The target was carnitinyl-CoA dehydratase, a bacterial enzyme of carnitine metabolism. Its site comprised an exposed strand near the N-terminus and the helices and loops beside it.

Target sequence: MSADIILAADHATFALPEISSGTIADAATLKLPKRIPYHIAMEMLFTGRWLDAAEAHRWGLINHVVPASDLMSKVRTIAVELAEGPPLVFAAIKEVARASENMNFQDALKRITSRQFPTVDRLYGRKIRSKGARAFSEKRKPIWRGH

Starting minibinder, 64 residues: SEEPVFVRIDRRGALTWLRRNPNGDTLVIADGVMTLRDRSGRVVRRARDDDANAREMRRLFRAR

Here is the predicted structure of the unmutated complex.
Amino acid sequence: MSADIILAADHATFALPEISSGTIADAATLKLPKRIPYHIAMEMLFTGRWLDAAEAHRWGLINHVVPASDLMSKVRTIAVELAEGPPLVFAAIKEVARASENMNFQDALKRITSRQFPTVDRLYGRKIRSKGARAFSEKRKPIWRGH
Amino acid sequence: SEEPVFVRIDRRGALTWLRRNPNGDTLVIADGVMTLRDRSGRVVRRARDDDANAREMRRLFRAR
Repeated sequence: MSADIILAADHATFALPEISSGTIADAATLKLPKRIPYHIAMEMLFTGRWLDAAEAHRWGLINHVVPASDLMSKVRTIAVELAEGPPLVFAAIKEVARASENMNFQDALKRITSRQFPTVDRLYGRKIRSKGARAFSEKRKPIWRGH
Repeated sequence: SEEPVFVRIDRRGALTWLRRNPNGDTLVIADGVMTLRDRSGRVVRRARDDDANAREMRRLFRAR
């Protein structure tokens, strides 16, 4: 399962092998120009140059740069928040976002509204959305299953 | 050092730890498996993440 959020210590450096194995499940050539500005991506692909953590953050390759002593604390906070969230909603978001990367808006909207994404279809077939909305309006923490 | 340089978090909150040495080798720890790769991305060693394997893998990683 590919990573969705990336944090780094302020002394970290990045090169194509780390980027390919961590964030992009496929070849860096196909993915990198879609994730960061084209000219930056091409320089990295052609030259193999390294980025420091500040530059990787500036181009949007990673979400957070923190002092090394703070890394695990911040990681733990975010990981707990995700683990306590609605798993079927998160899965649907990721599937839609990844599948729609190469679609125009109208085609992507048509697929969503016609329930052509398996995780979106599963979400509509379960009561998790309505349970979450009901819990929110009652100002209580929702309980998620599955899922 | 042995401290992680960056961490990846997936949508479930699962963590992948990544360490890198000056030679560009990487040690990735995910799903109970440790994978050591060289700077070209080739797998040098893969083992389950238990105490004995972790000690050996860290030793290899620091020696490179």

The binder's first strand paired with the target's strand, its V5, V7 and I9 making backbone hydrogen bonds along target D4 to A9. Each mutant was built on the running best and compared with it. Nothing was measured: the complexes were predicted, and each effect on binding was computed from the modelled interface.

## Mutant 1: F6→S + D10→E

This pair came out behind the starting design in the prediction. Binder F6 had rested against target A8, F14 and E18, while D10 only grazed the site. The mutant could not be placed reliably. Serine may have offered too little nonpolar surface, but the longer acid at position 10 could also have been responsible.

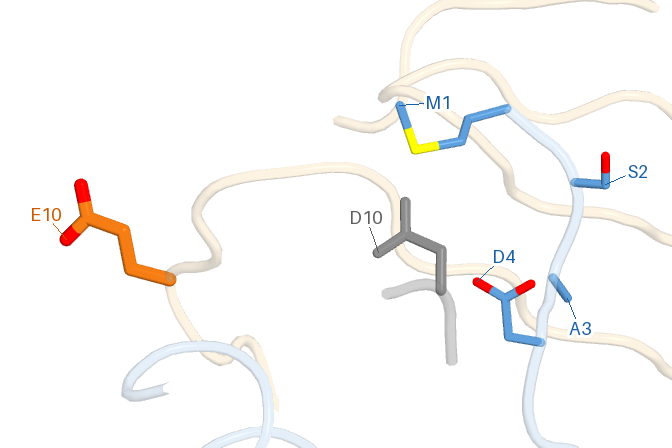
D10→E, laid onto the earlier pose, near target M1, S2, A3 and D4, with the old side chain gray, the new one orange and target residues blue. Each close-up shows one of several predicted models, with close polar atoms joined by dashes; the text counts only contacts that most of the models share.

## Mutant 2: V7→D

Computed binding went down. Binder V7 had paired its backbone with target L7 and leaned on target V75, and with aspartate no dependable pose emerged. A charge is costly to bury against nonpolar residues, and aspartate also suits strands poorly.

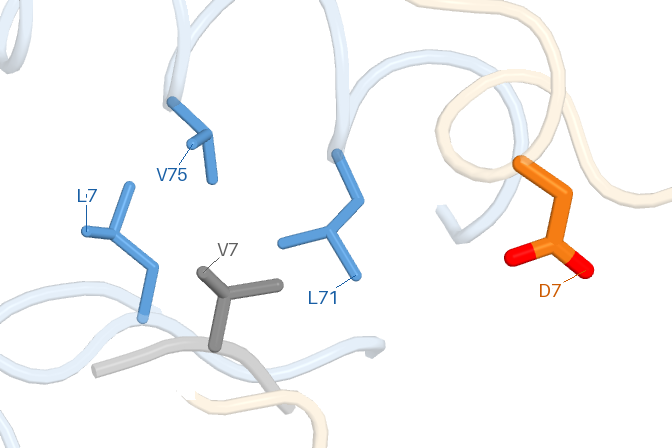
V7→D, laid onto the earlier pose, beside target L7, L71 and V75.

## Mutant 3: R11→Q + V28→I

The mutant outperformed the starting design in silico and became the running best. In the binder's loop, Q11 kept the backbone hydrogen bond to target D4 and the packing against target F90 and K94. It gave up target A91 but gained a hydrogen bond to K94. A neutral amide plausibly suited that lysine better than another positive charge did. Position 28 stayed clear of the target, though its contribution was not tested separately.

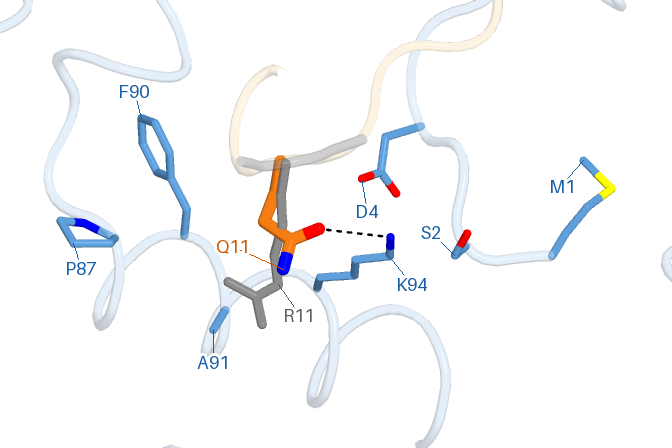
R11→Q among target D4, F90, A91 and K94.

## Mutant 4: D10→F + A14→D

This combination fell far behind in the prediction. Binder D10 had only brushed target D4, L82 and K94, and A14, in the second strand, had made no lasting contact. The old contacts did not explain why the mutant lacked a credible pose.

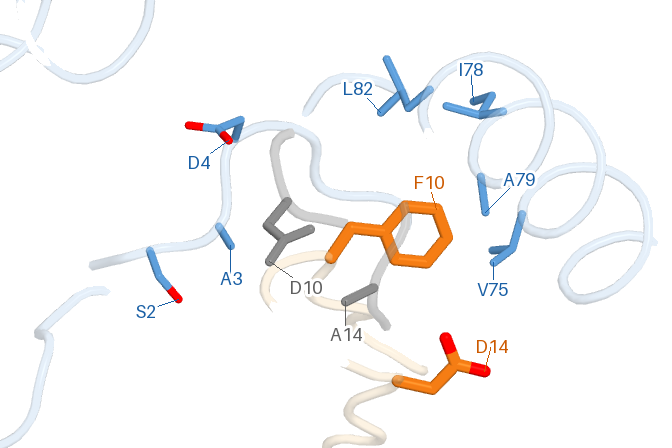
D10→F + A14→D, laid onto the earlier pose, with target D4, V75, I78, A79 and L82.

## Mutant 5: V5→Y + G13→W

Computed binding dropped sharply. Binder V5 had paired with target A9 and touched target L71, while G13 lay close to target A79, L82 and A83. The mutant had no trustworthy pose. Either ring might have crowded the site, or losing glycine might have strained the adjacent turn.

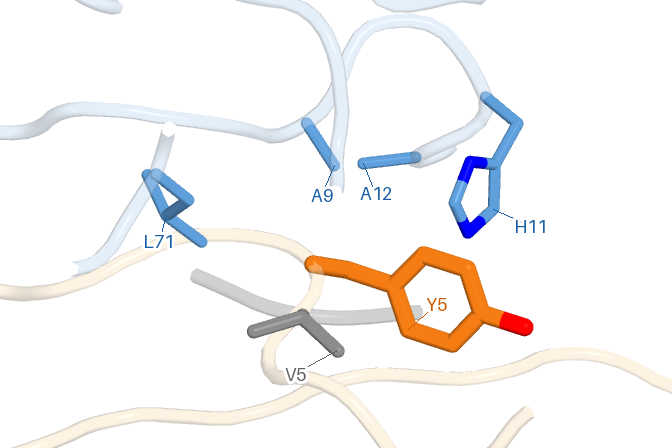
V5→Y near target A9, H11, A12 and L71.

## Mutant 6: W17→Q + N23→S

These substitutions came out ahead in the prediction and were carried forward. Binder W17, in the second strand, had lain against target M72, which Q17 only skimmed. Binder P4 now met M72, and binder R8 gained contact with target I6. Removing the bulky ring may have let the first strand settle closer. Position 23 stayed off the interface, but its share of the gain was unknown.

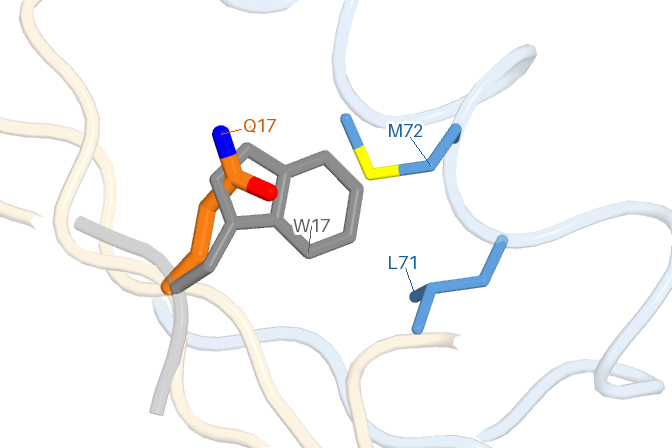
W17→Q beside target L71 and M72.

## Mutant 7: F6→Y + R20→Y

The mutant underperformed in silico. Binder Y6 kept target F14 and reached target I6, but lost target A8 and E18. Binder R20 had formed a salt bridge with E18, whereas Y20 made no sustained contact. Binder V5 picked up target H11, which apparently did not compensate for these losses.

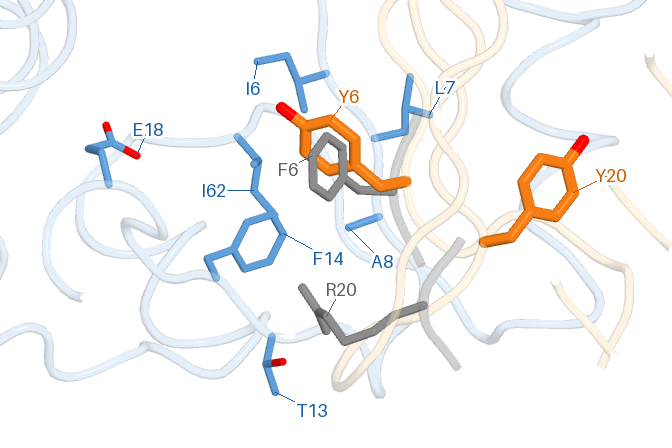
F6→Y + R20→Y with target I6, A8, F14 and E18.

## Mutant 8: V7→F + I9→V

Computed binding went down with this pair. Both binder residues kept their backbone pairing, and F7 spread from target V75 onto L71 and M72. However, V9 retained only target A79, losing isoleucine's packing against target L7, V75 and I78, and binder P4 lost M72. Extra contact at position 7 seemingly could not offset a poorly filled hydrophobic patch at position 9.

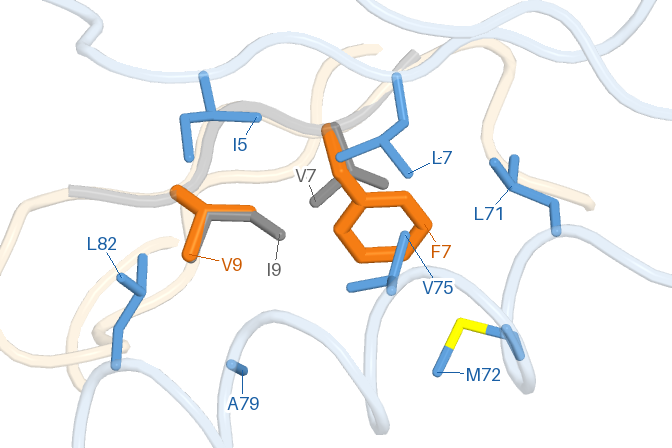
V7→F + I9→V against target L7, L71, M72, V75 and A79.

## Mutant 9: G13→Y + T26→K

The prediction put this mutant far behind. Binder G13 had sat at the edge of target A79, L82 and A83, while T26, in the third strand, had no regular target partner. No convincing pose remained. As in mutant 5, a ring at position 13 may have lacked room, although neither mutant isolated that substitution.

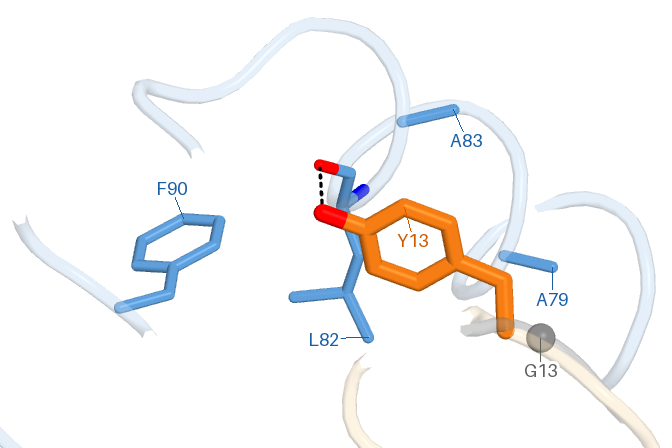
G13→Y facing target A79, L82, A83 and F90.

## Mutant 10: Q11→W + R37→S

Computed binding was essentially unchanged, and the running best stood. Binder W11 covered target P87, F90, A91 and K94 and made a backbone hydrogen bond to target D4, but lacked glutamine's bond to K94. Binder S37 lost arginine's faint contact with target S21 and G22. Broader packing may have balanced the lost hydrogen bond.

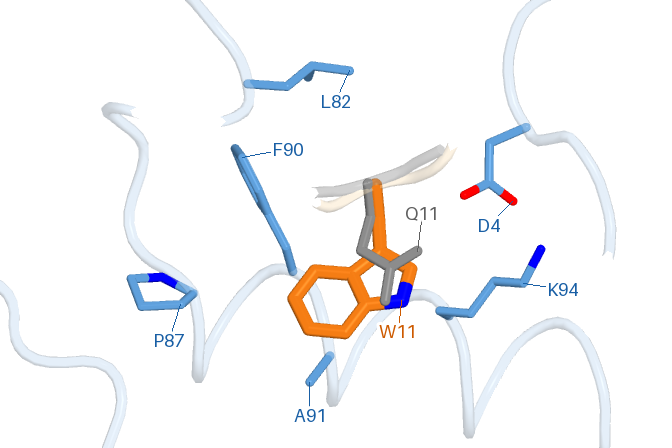
Q11→W among target D4, P87, F90, A91 and K94.

## Mutant 11: P4→V + D10→Y

This mutant underperformed by a wide margin in silico. Binder P4 had rested on target M72, D10 had been marginal to the interface, and the new complex could not be modelled with confidence. Losing proline's rigidity may have mattered, but mutant 4 had also lost its pose with a ring at position 10.

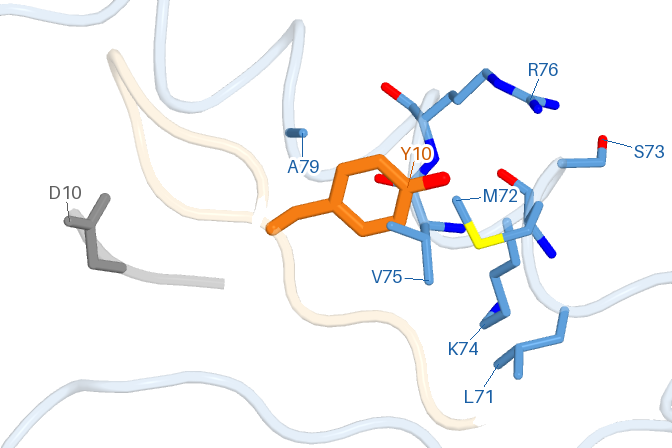
D10→Y, laid onto the earlier pose, near target M72, V75, R76 and A79.

## Mutant 12: F6→M + I9→Y

Computed binding fell steeply. Binder F6 had contacted target A8, F14 and E18, and I9 had nestled among target L7, V75, I78 and A79. No reliable pose was found. Tyrosine was plausibly too large and polar for that patch, though methionine's part could not be separated.

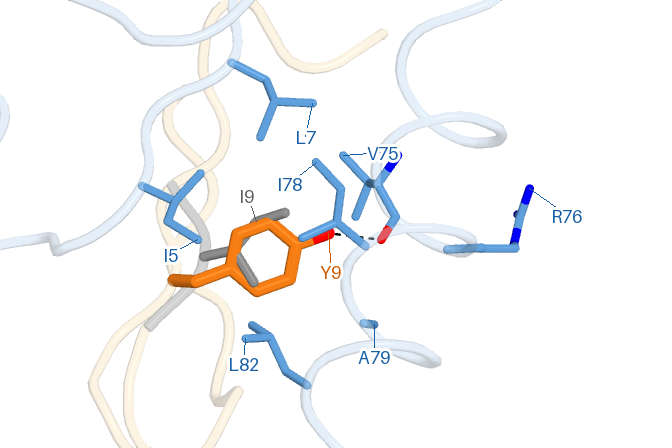
I9→Y beside target L7, V75, I78 and A79.

## Mutant 13: F6→V

This substitution came out ahead in the prediction and joined the running best. Binder V6 kept target F14 while giving up target A8 and E18, and binder V5 gained target H11. The ring was therefore dispensable. Valine, being nonpolar and β-branched, may have favored the paired strand while still covering F14, a combination that serine, tyrosine and methionine offered less well.

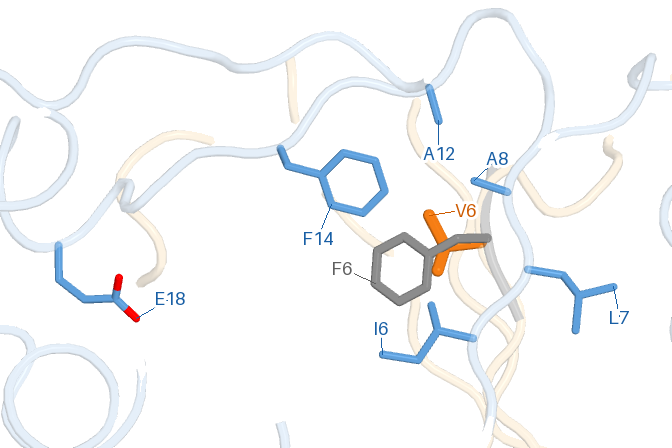
F6→V with target I6, A8, F14 and E18.

## Mutant 14: D10→F + A14→D

On the new running best, this pair again landed far behind in the prediction. Binder D10 had made only glancing contacts and A14 no steady ones, yet the pose was lost. Valine at position 6 did not rescue the combination.

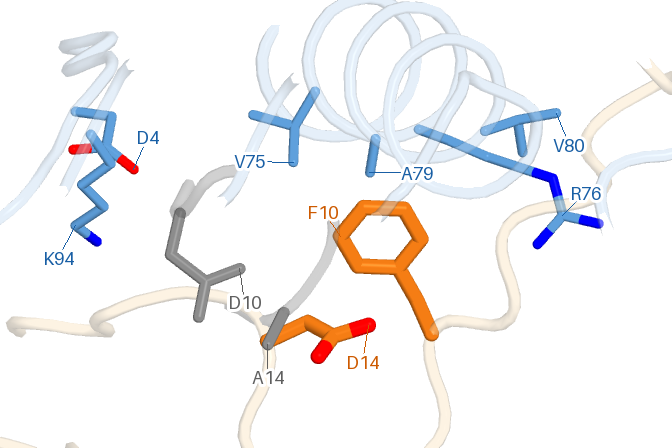
D10→F + A14→D, laid onto the earlier pose, with target D4, V75, A79 and K94.

## Mutant 15: D10→F

Computed binding went down heavily, and no dependable pose emerged. This substitution was thus sufficient without A14→D. The weak contacts of binder D10 with target D4, L82 and K94 offered little explanation. Its short, polar side chain may have supported the turn after the first strand in a way that glutamate and the aromatic residues could not.

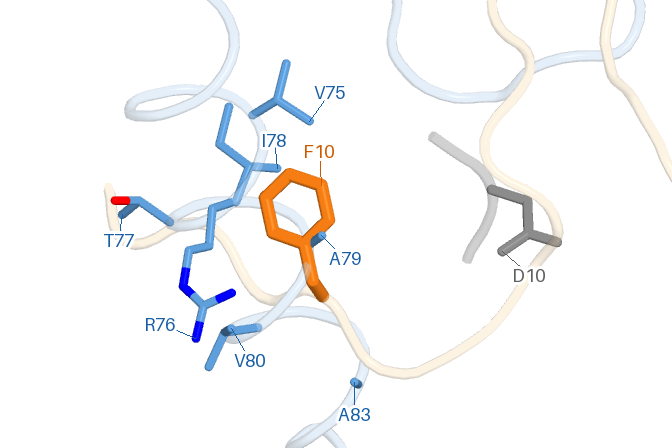
D10→F, laid onto the earlier pose, near target V75, R76, I78 and A79.

## Mutant 16: S40→M

The mutant came out about level in silico and was not kept. Binder S40, in a loop, had grazed target P17, E18 and S21, and methionine made firmer contact with S21. This peripheral packing apparently added little.

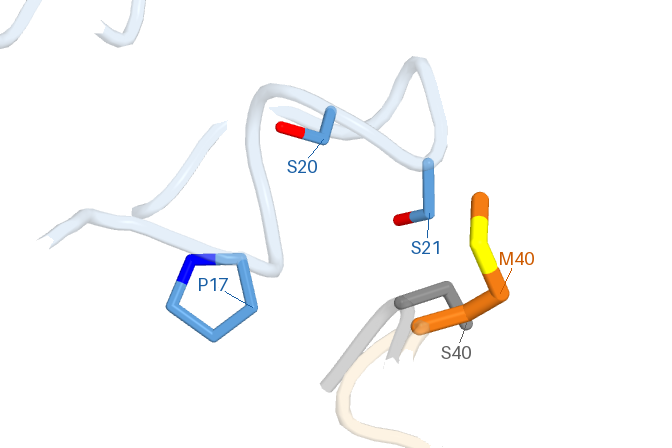
S40→M beside target P17, S20 and S21.

## Mutant 17: E2→D + D10→F

This pair underperformed badly in silico. Binder E2 had made no persistent target contact and D10 only light ones, and the mutant could not be placed with confidence. D10→F had done the same alone, so it was the likely cause.

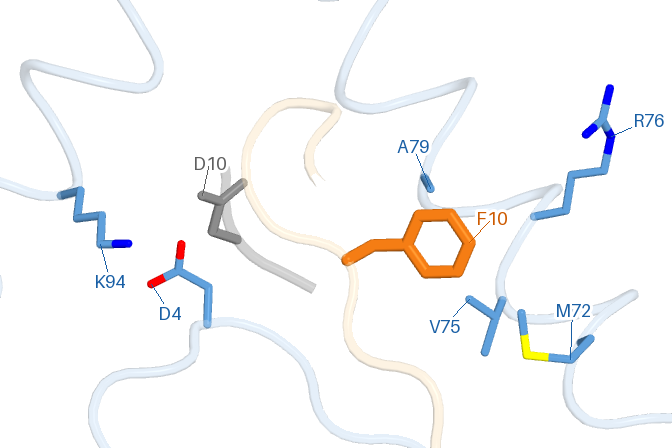
D10→F, laid onto the earlier pose, with target D4, V75, A79 and K94.

## What the predictions favored

The best design overall was mutant 13, carrying F6→V + R11→Q + W17→Q + N23→S + V28→I. It came out far ahead of the start in the prediction, with a confidently modelled interface.

Final sequence: SEEPVVVRIDQRGALTQLRRNPSGDTLIIADGVMTLRDRSGRVVRRARDDDANAREMRRLFRAR

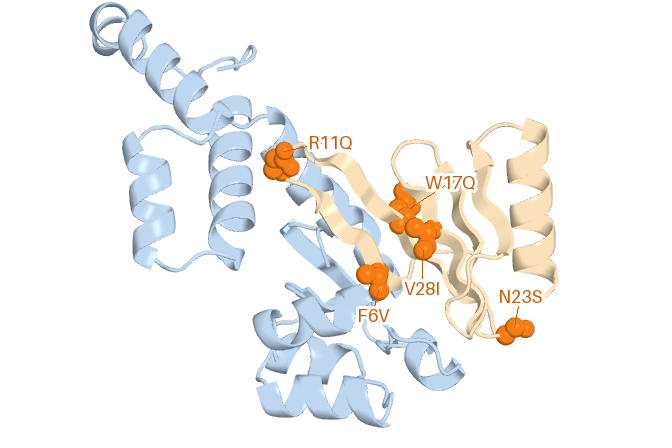
The final complex, with the target pale blue, the binder pale orange and side chains that differ from the start as orange spheres.

The predictions favored a binder that extended the target's sheet through backbone hydrogen bonds at positions 5, 7 and 9, with branched nonpolar side chains along that strand. Binder V6 covered target F14, V7 met target L71 and V75, and I9 filled the patch formed by target L7, V75, I78 and A79. Binder P4 on target M72 and L15 on target V75 added to this surface. At position 11, a neutral side chain reaching target F90 and K94 was favored, with glutamine and tryptophan faring similarly in the mutants tested. Position 17 did not need a large ring.

The clearest things to avoid were aspartate at binder position 7 and phenylalanine at position 10, each unfavorable alone in the prediction. Paired substitutions also argued, less firmly, against shrinking or enlarging I9, replacing R20, and putting rings at positions 5 or 13. Despite their slight contact with the target, binder D10 and G13 were best left as they were.